Client: The target is a bacterial Ig-like domain-containing protein from Veronia.

Target sequence: MKKFVTTAAMILASTFAFSASALDMKVIPNSGSAWVEVHNNGVPVAGATVTVDGNSYTTPESGLLFVRISDDEDDRYVFTAEDMAGNKVSKTRLVYKD

Starting binder sequence: SKEKFKVVLEDDKGIKFTLEVEIPKENLEEFKKILSEFQKKVVKKVVGIIEFVQQNGGVSPKEVVKQAKMLGLEKYADKLIKLAKLLQQ

Folding the sequences together gives this model.
């Protein structure tokens, strides 16, 4: 009696559903200042820490934060947002004095 | 004199915002009425402007118009000025 064992190669397609951070930040600069929006996959993030020009700010319920740049020079500024889970995003924007 | 109140708003995505305002008690009902007149799709940005006004202890009508323009709310500028005025009285 011959038995053919068909080895079905079970390819374990391990589909990792990454919970990739969708933390994002929009910076709208204007005249020595900027509006900063922090969101995760389109949802506003309150309580995020925004750092720019050596100062730290906390996003309010809207996830929208108005910041003034205290330096009187046109320059490139790095904006960093960190949520309470430790996810970070950074963007560089040119902020004109005027 | 000003008292602290919480007002809950909801946008077009069902996201709720708890807006804390410090406002004269007699202005609260008019404030809530004007606030209810905004389309749900702009509620987040309206909340953001109110938060900005309070963080700055009040702002001029010209400054309200400027910030409304930056956030794409120019057509609501008159209502936003009224809200800001009620917070400052």
């Amino acid at each position: 009696m011959k038995k053919f064992v068909t080895t079905a190669a079970m390819i374990l397609a391990s589909t990792f559903a990454f919970s990739a951070s969708a933390l994002d930040m929009k910076v709208i600069p204007n005249s020595g200042s900027a509006w900063v929006e922090v969101h995760n996959n389109g949802v506003p993030v309150a309580g995020a820490t925004v750092t720019v020009d050596g100062n730290s700010y906390t996003t309010p319920e809207s996830g929208l934060l108005f910041v003034r740049i205290s330096d009187d020079e046109d320059d490139r500024y790095v904006f960093t947002a960190e949520d309470m889970a430790g996810n970070k995003v950074s963007k560089t924007r040119l902020v004109y004095k005027d | 004199s000003k008292e602290k109140f919480k007002v809950v708003l909801e946008d077009d995505k069902g996201i709720k915002f708890t807006l804390e305002v410090e406002i004269p008690k007699e202005n609260l009902e008019e404030f809530k009425k004007i606030l209810s007149e905004f389309q749900k799709k702009v509620v987040k940005k309206v909340v953001g402007i109110i938060e900005f006004v309070q963080q700055n202890g009040g702002v001029s009508p010209k400054e309200v118009v400027k910030q409304a323009k930056m956030l794409g709310l120019e057509k609501y500028a008159d209502k936003l000025i009224k809200l800001a005025k009620l917070l400052q009285q």

Consultant: All structures and binding outcomes here are computed estimates, untested by experiment.

Client: Is the candidate with K13R and F17H predicted to bind more tightly than the starting design?

Consultant: No, less tightly. On the binder's second strand, Phe17 rests against target Pro44, Glu61 and Ser62. His17 hydrogen-bonds to the Ser62 backbone but gives up the other two, while the binder's loop residue Arg13 only grazes the target. Lost packing may be the cost, though neither substitution is tested alone.

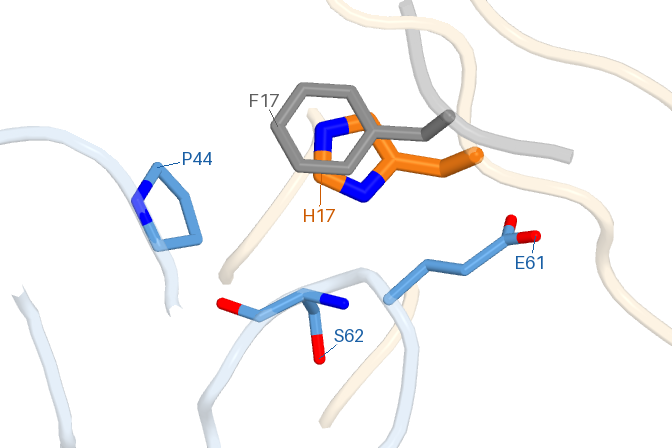
F17H, with the old side chain in gray, the new one in orange, and target Pro44, Glu61 and Ser62 in blue. Throughout, dashed lines are the polar contacts of just the one model drawn; the description keeps to bonds found in a majority of the models.

Client: Does V47M make a worse binder than the starting design?

Consultant: Yes, predicted binding is worse. Either side chain at this second-helix position touches target Ser62, but with methionine, binder Lys44 loses its salt bridge to target Glu37. The longer side chain may disturb its neighbor.

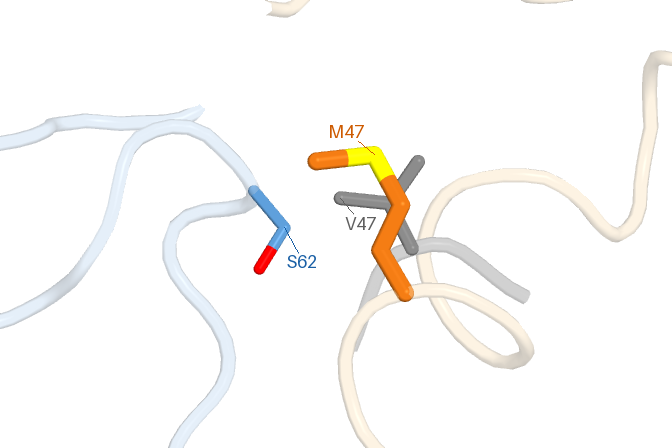
V47M beside target Ser62.

Client: Does combining T18N, V47M and G48A gain or lose affinity?

Consultant: It loses predicted affinity, so the starting design stays. Binder Asn18 makes a backbone hydrogen bond to target Glu61, and Ala48 reaches target Trp35 and Leu64. However, the salt bridge to target Glu37 disappears again, which makes Met47 a plausible culprit.

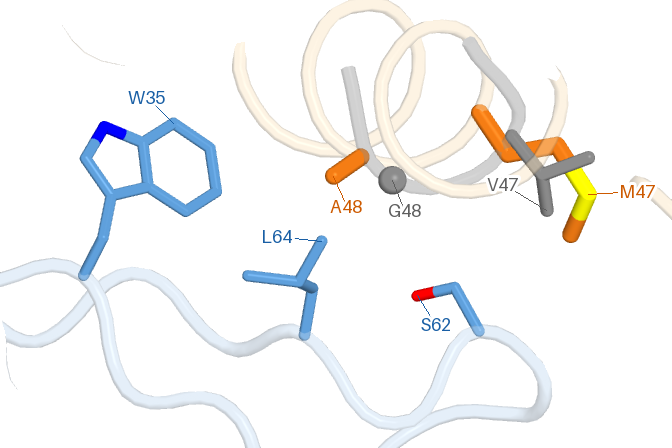
G48A and V47M with target Trp35, Ser62 and Leu64.

Client: Do K44R, Q67A and L71K together tighten binding?

Consultant: No, predicted binding is far weaker, with no reliable bound arrangement. Originally, binder Lys44 pairs with target Glu37, while Gln67 and Leu71 on the binder's third helix lie against target Trp35. Shortening one of that ring's partners and charging the other probably spoils its cover.

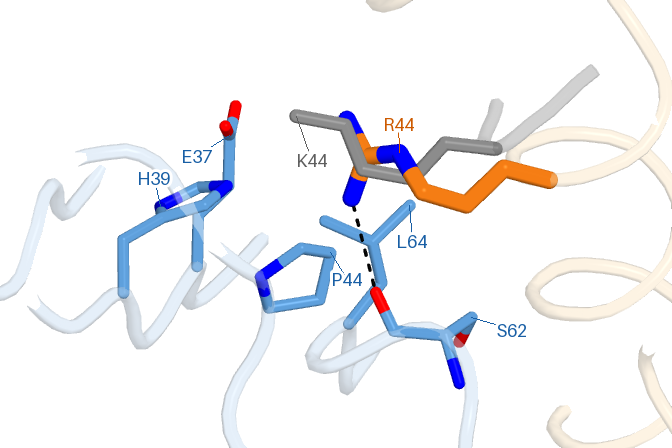
K44R with target Glu37, Pro44, Ser62 and Leu64.

Client: Is the binder worse with T18N alone?

Consultant: No, it is predicted to bind far better, and becomes the best design so far. Thr18, on the binder's second strand, only brushes target Glu61, whereas Asn18 hydrogen-bonds to it through its own backbone. Binder Ile49 also settles against target Trp35. Asparagine may help position the strand, though these modest changes hardly explain so large a gain.

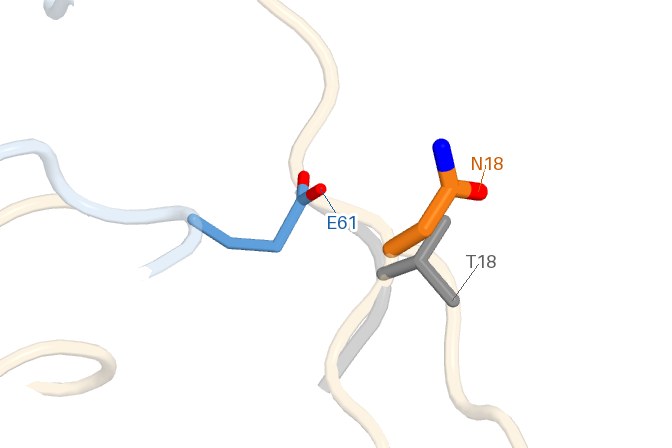
T18N beside target Glu61.

Client: Building on that, do N18V and G48D gain or lose affinity?

Consultant: They lose a great deal of predicted affinity, and the model cannot place the binder with confidence. The helpful asparagine is gone, and binder position 48, on the second helix, lies close to target Trp35 and Leu64. Burying a charge there would probably be costly.

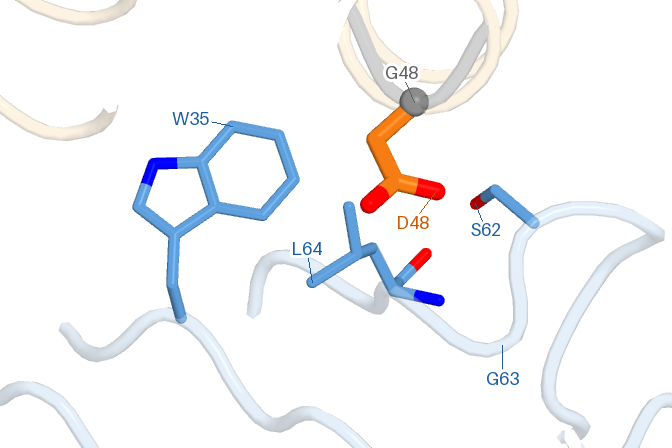
G48D laid onto the earlier design's pose, near target Trp35, Ser62 and Leu64.

Client: Does the K16E, F17Y and N18E candidate bind more tightly than the best design so far?

Consultant: No, it is expected to bind far less tightly. In the binder's second strand, Glu18 loses the backbone bond to target Glu61, Tyr17 keeps only target Pro44 and Ser62, and Glu16 makes no lasting contact. The new acidic side chains may repel Glu61.

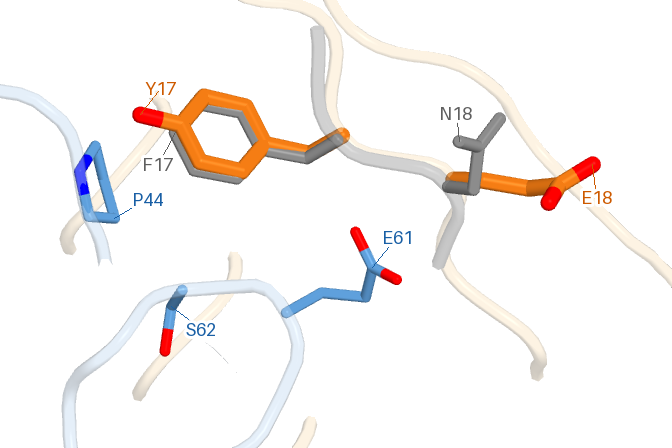
F17Y and N18E with target Pro44, Glu61 and Ser62.

Client: Is binding worse after L71V?

Consultant: Yes, far worse in the prediction, and no dependable complex emerges. Binder Leu71 lies against target Trp35. Valine is also hydrophobic, but shorter and less comfortable in a helix, so reach or helix stability may matter here.

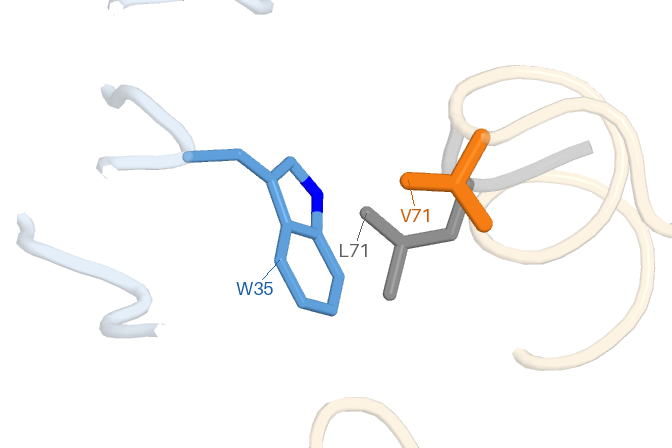
L71V beside target Trp35.

Client: Do G48A and F52M raise or lower affinity?

Consultant: They raise predicted affinity, and both are carried forward. On the binder's second helix, Ala48 puts a methyl group against target Trp35 and Leu64, which glycine scarcely reaches. Met52 keeps phenylalanine's contacts with target Trp35 and Phe66. The pair plausibly fits this hydrophobic patch more snugly, but the credit cannot be divided.

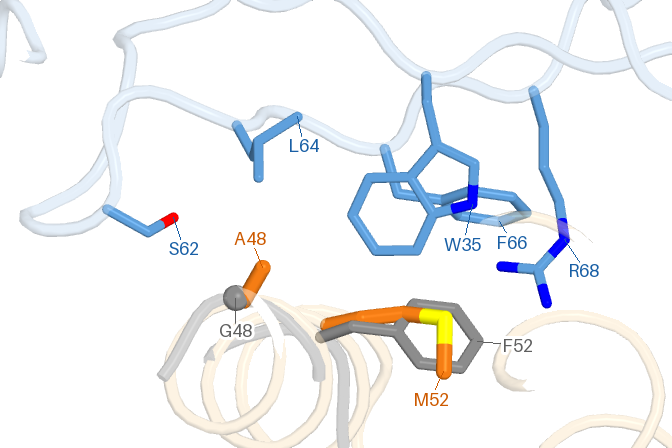
F52M and G48A with target Trp35, Leu64 and Phe66.

Client: Is binding tighter with I49V and E63I?

Consultant: No, it is modelled as looser. Binder Val49 no longer reaches target Trp35. On the binder's third helix, Ile63 loses glutamate's faint contact with target Phe66 and Arg68, and binder Asn56 loses its hydrogen bond to Arg68. Either substitution could be responsible.

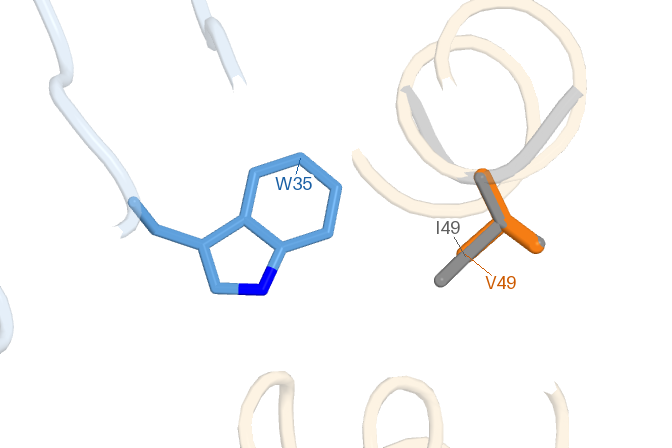
I49V beside target Trp35.

Client: Do K13R, K44Q and Q67M make a worse binder?

Consultant: No, predicted binding improves, and all three are kept. Binder Arg13 hydrogen-bonds to the backbone of target Gly42. Gln44 trades lysine's salt bridge for hydrogen bonds to target Glu37 and the Ser62 backbone. Met67, like glutamine, covers target Trp35 and Phe66, and its nonpolar side chain may suit those rings better. Their separate contributions are unresolved.

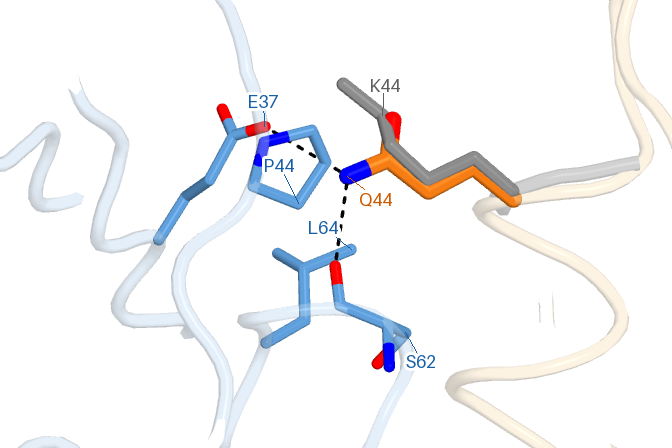
K44Q with target Glu37, Pro44, Ser62 and Leu64.

Client: Does V47H gain or lose affinity against this new best design?

Consultant: It loses affinity in the model. Histidine, like valine here, only skims the target, but binder Glu51 loses its hydrogen bonds to target Glu61 and Ser62. As with methionine, a larger residue at 47 seems to upset a neighbor's polar contacts.

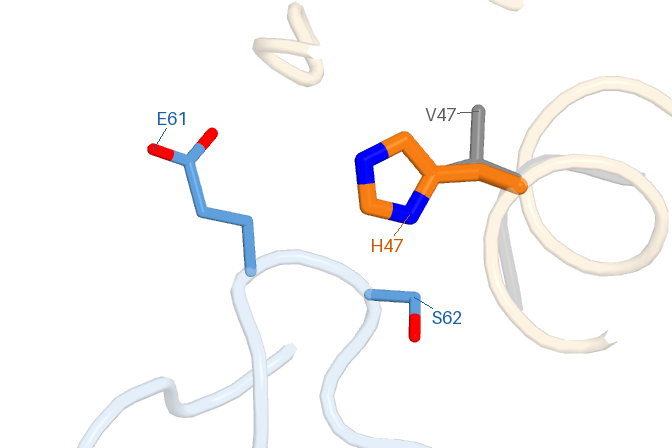
V47H near target Glu61 and Ser62.

Client: Does the candidate with I15R and M67Q hold the target more tightly?

Consultant: No, its predicted hold is far weaker. Arg15, on the binder's second strand, keeps isoleucine's contact with target Pro44 and bonds to the Gly42 backbone, while Gln67 still meets target Trp35 and Phe66. Yet side-chain bonds from binder Asn18 to target Glu61 and binder Gln44 to target Glu37 vanish. Those losses, or more polarity over the rings, may outweigh the new bonds.

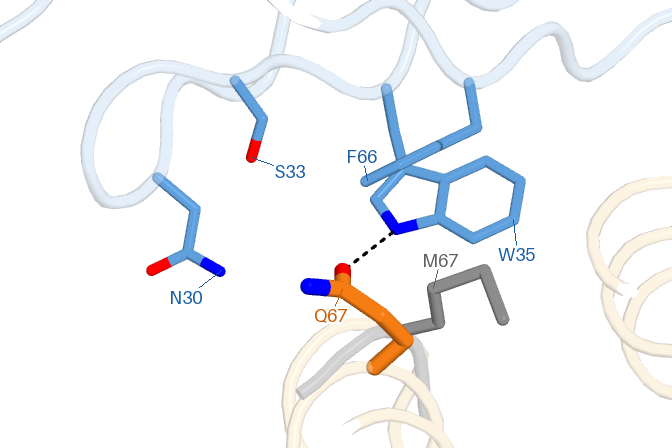
M67Q with target Asn30, Ser33, Trp35 and Phe66.

Client: Is the binder worse after A48G and E63L?

Consultant: No, predicted binding is about the same, and neither is adopted. Binder Gly48 gives up close packing with target Trp35 and Leu64, while Leu63 swaps a salt bridge with target Arg68 for contact with target Phe66. The effects may cancel, or both may be small.

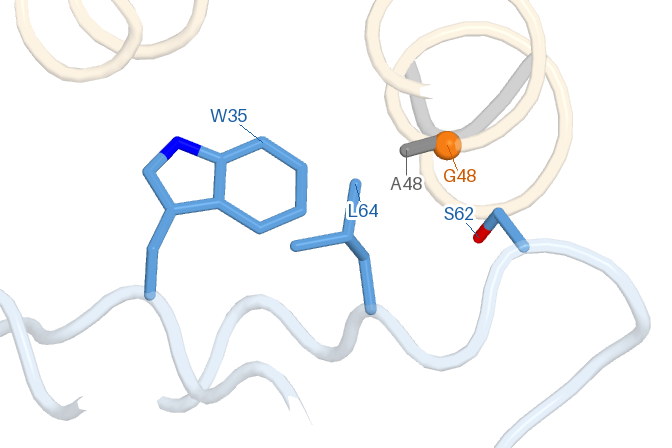
A48G with target Trp35, Ser62 and Leu64.

Client: What does M70W do to affinity?

Consultant: Computed affinity falls sharply. Met70, on the binder's third helix, nestles among target Asn30, Ala34, Trp35 and Phe66. Tryptophan keeps these and adds target Ile28, Pro29 and Ser33, but binder Ile49 leaves Trp35 and binder Asn18 loosens its hold on target Glu61. The bulky ring may gain local contacts by shifting the wider interface.

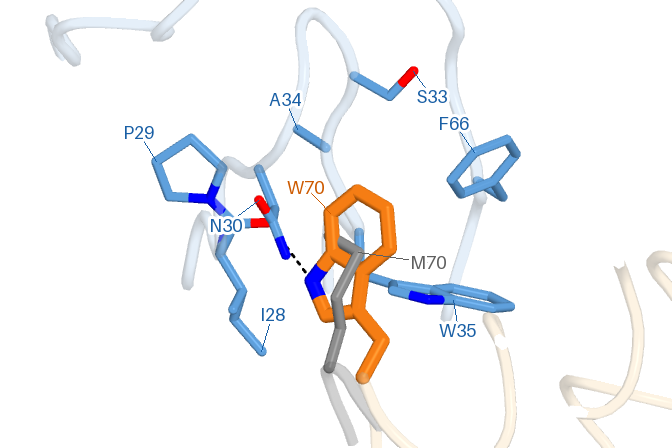
M70W with target Ile28, Pro29, Asn30, Ser33, Ala34, Trp35 and Phe66.

Client: Do Q44F and E63N give tighter binding?

Consultant: No, much weaker binding is predicted. Binder Phe44 still touches target Leu64 but cannot make glutamine's hydrogen bonds to target Glu37 and Ser62. Neutral Asn63 forfeits the salt bridge to target Arg68. Removing polar links at both sites probably explains the drop.

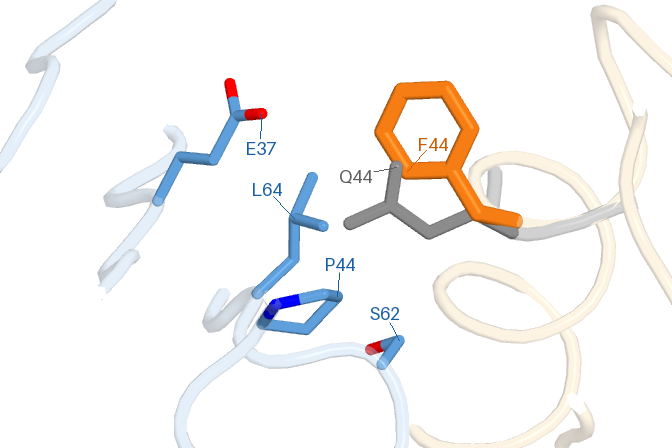
Q44F with target Glu37, Pro44, Ser62 and Leu64.

Client: Is the N18H and M70F candidate a worse binder than the best design so far?

Consultant: Yes, it is predicted to be far worse. Binder His18 keeps the backbone bond to target Glu61 but loses asparagine's side-chain interactions. Phe70 retains only target Asn30 among methionine's partners, suggesting that a rigid ring fits poorly. Both changes may contribute.

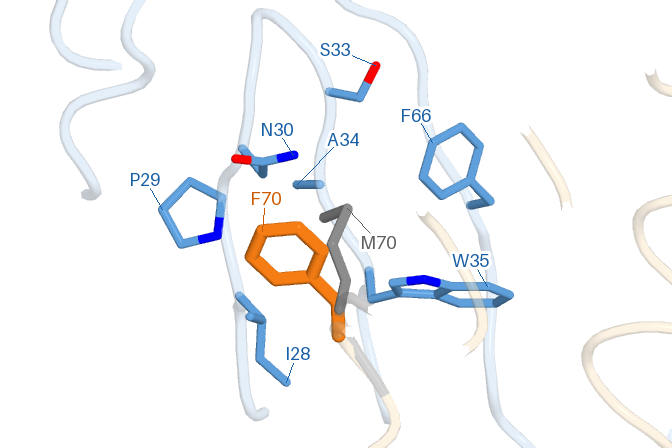
M70F with target Asn30, Ala34, Trp35 and Phe66.

Client: Is affinity gained or lost with K16R, I49R and E51K?

Consultant: Much of the predicted affinity is lost, and the binder's placement becomes uncertain. Binder Lys16 has no stable contact to lose, so the second-helix changes are likelier causes. Arg49 would bring charge to a nonpolar contact with target Trp35, and Lys51 replaces the hydrogen-bond acceptor facing target Glu61 and Ser62.

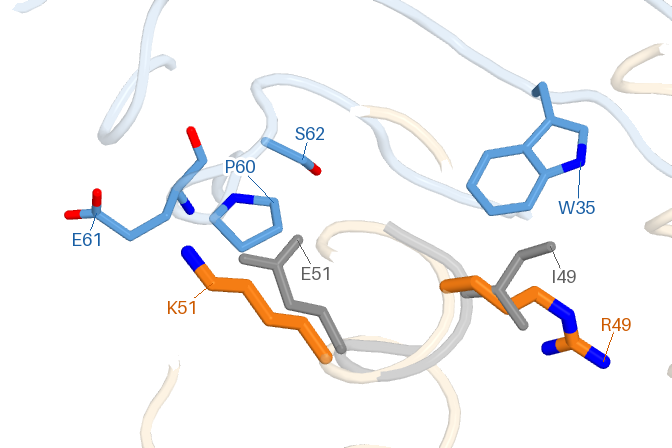
E51K and I49R laid onto the earlier design's pose, with target Trp35, Pro60, Glu61 and Ser62.

Client: Does M70I bind more tightly?

Consultant: No, less tightly by prediction. Binder Ile70 touches target Asn30 but loses Ala34, Trp35 and Phe66. Given the tryptophan and phenylalanine candidates too, methionine's long, flexible shape seems to matter more than hydrophobicity alone.

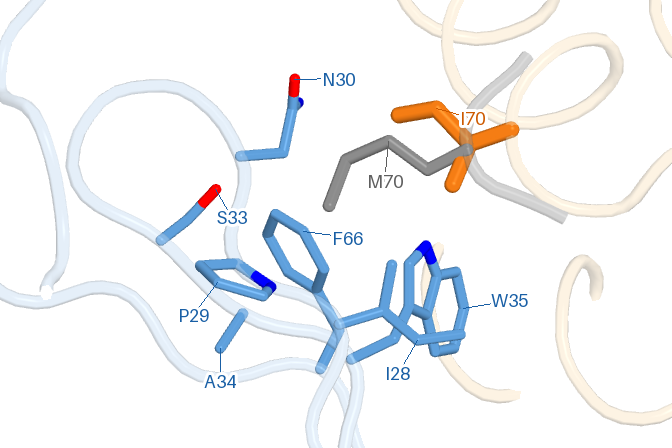
M70I with target Asn30, Ala34, Trp35 and Phe66.

Client: Which design is best overall?

Consultant: The one carrying K13R, T18N, K44Q, G48A, F52M and Q67M. It is predicted to bind far better than the start, with a confidently modelled interface.

Final sequence: SKEKFKVVLEDDRGIKFNLEVEIPKENLEEFKKILSEFQKKVVQKVVAIIEMVQQNGGVSPKEVVKMAKMLGLEKYADKLIKLAKLLQQ

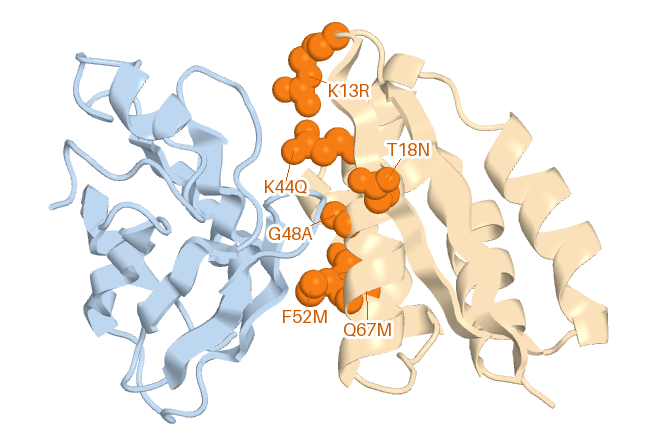
The final complex, with the target pale blue, the binder pale orange and side chains that differ from the start as orange spheres.

Client: What does this target want from a binder?

Consultant: The predictions favor a closely fitted nonpolar surface over target Trp35, Leu64 and Phe66. The binder supplies it with a small Ala48, Ile49, Leu71 and flexible methionines at 52, 67 and 70. Single substitutions support Met70 and Leu71 directly, while the others rest on combined changes.

Around that patch, they favor polar partners. Binder Asn18, the clearest single gain, and Glu51 hold the target loop at Glu61 and Ser62. Binder Gln44 bonds to target Glu37, Arg13 to target Gly42 and Glu63 to target Arg68, although that last pairing appears replaceable. Binder Ile15 and Phe17 add nonpolar cover for target Pro44.

On the binder, the predictions argue against charge at 48, 49 or 71, shorter side chains at 49 or 71, larger ones at 47, and rings or branching at 70. They also disfavor candidates with acidic residues at 16 and 18, or without the hydrogen bonds from 44 or 51. Extra contacts at one position are a poor trade when they loosen the rest of the interface.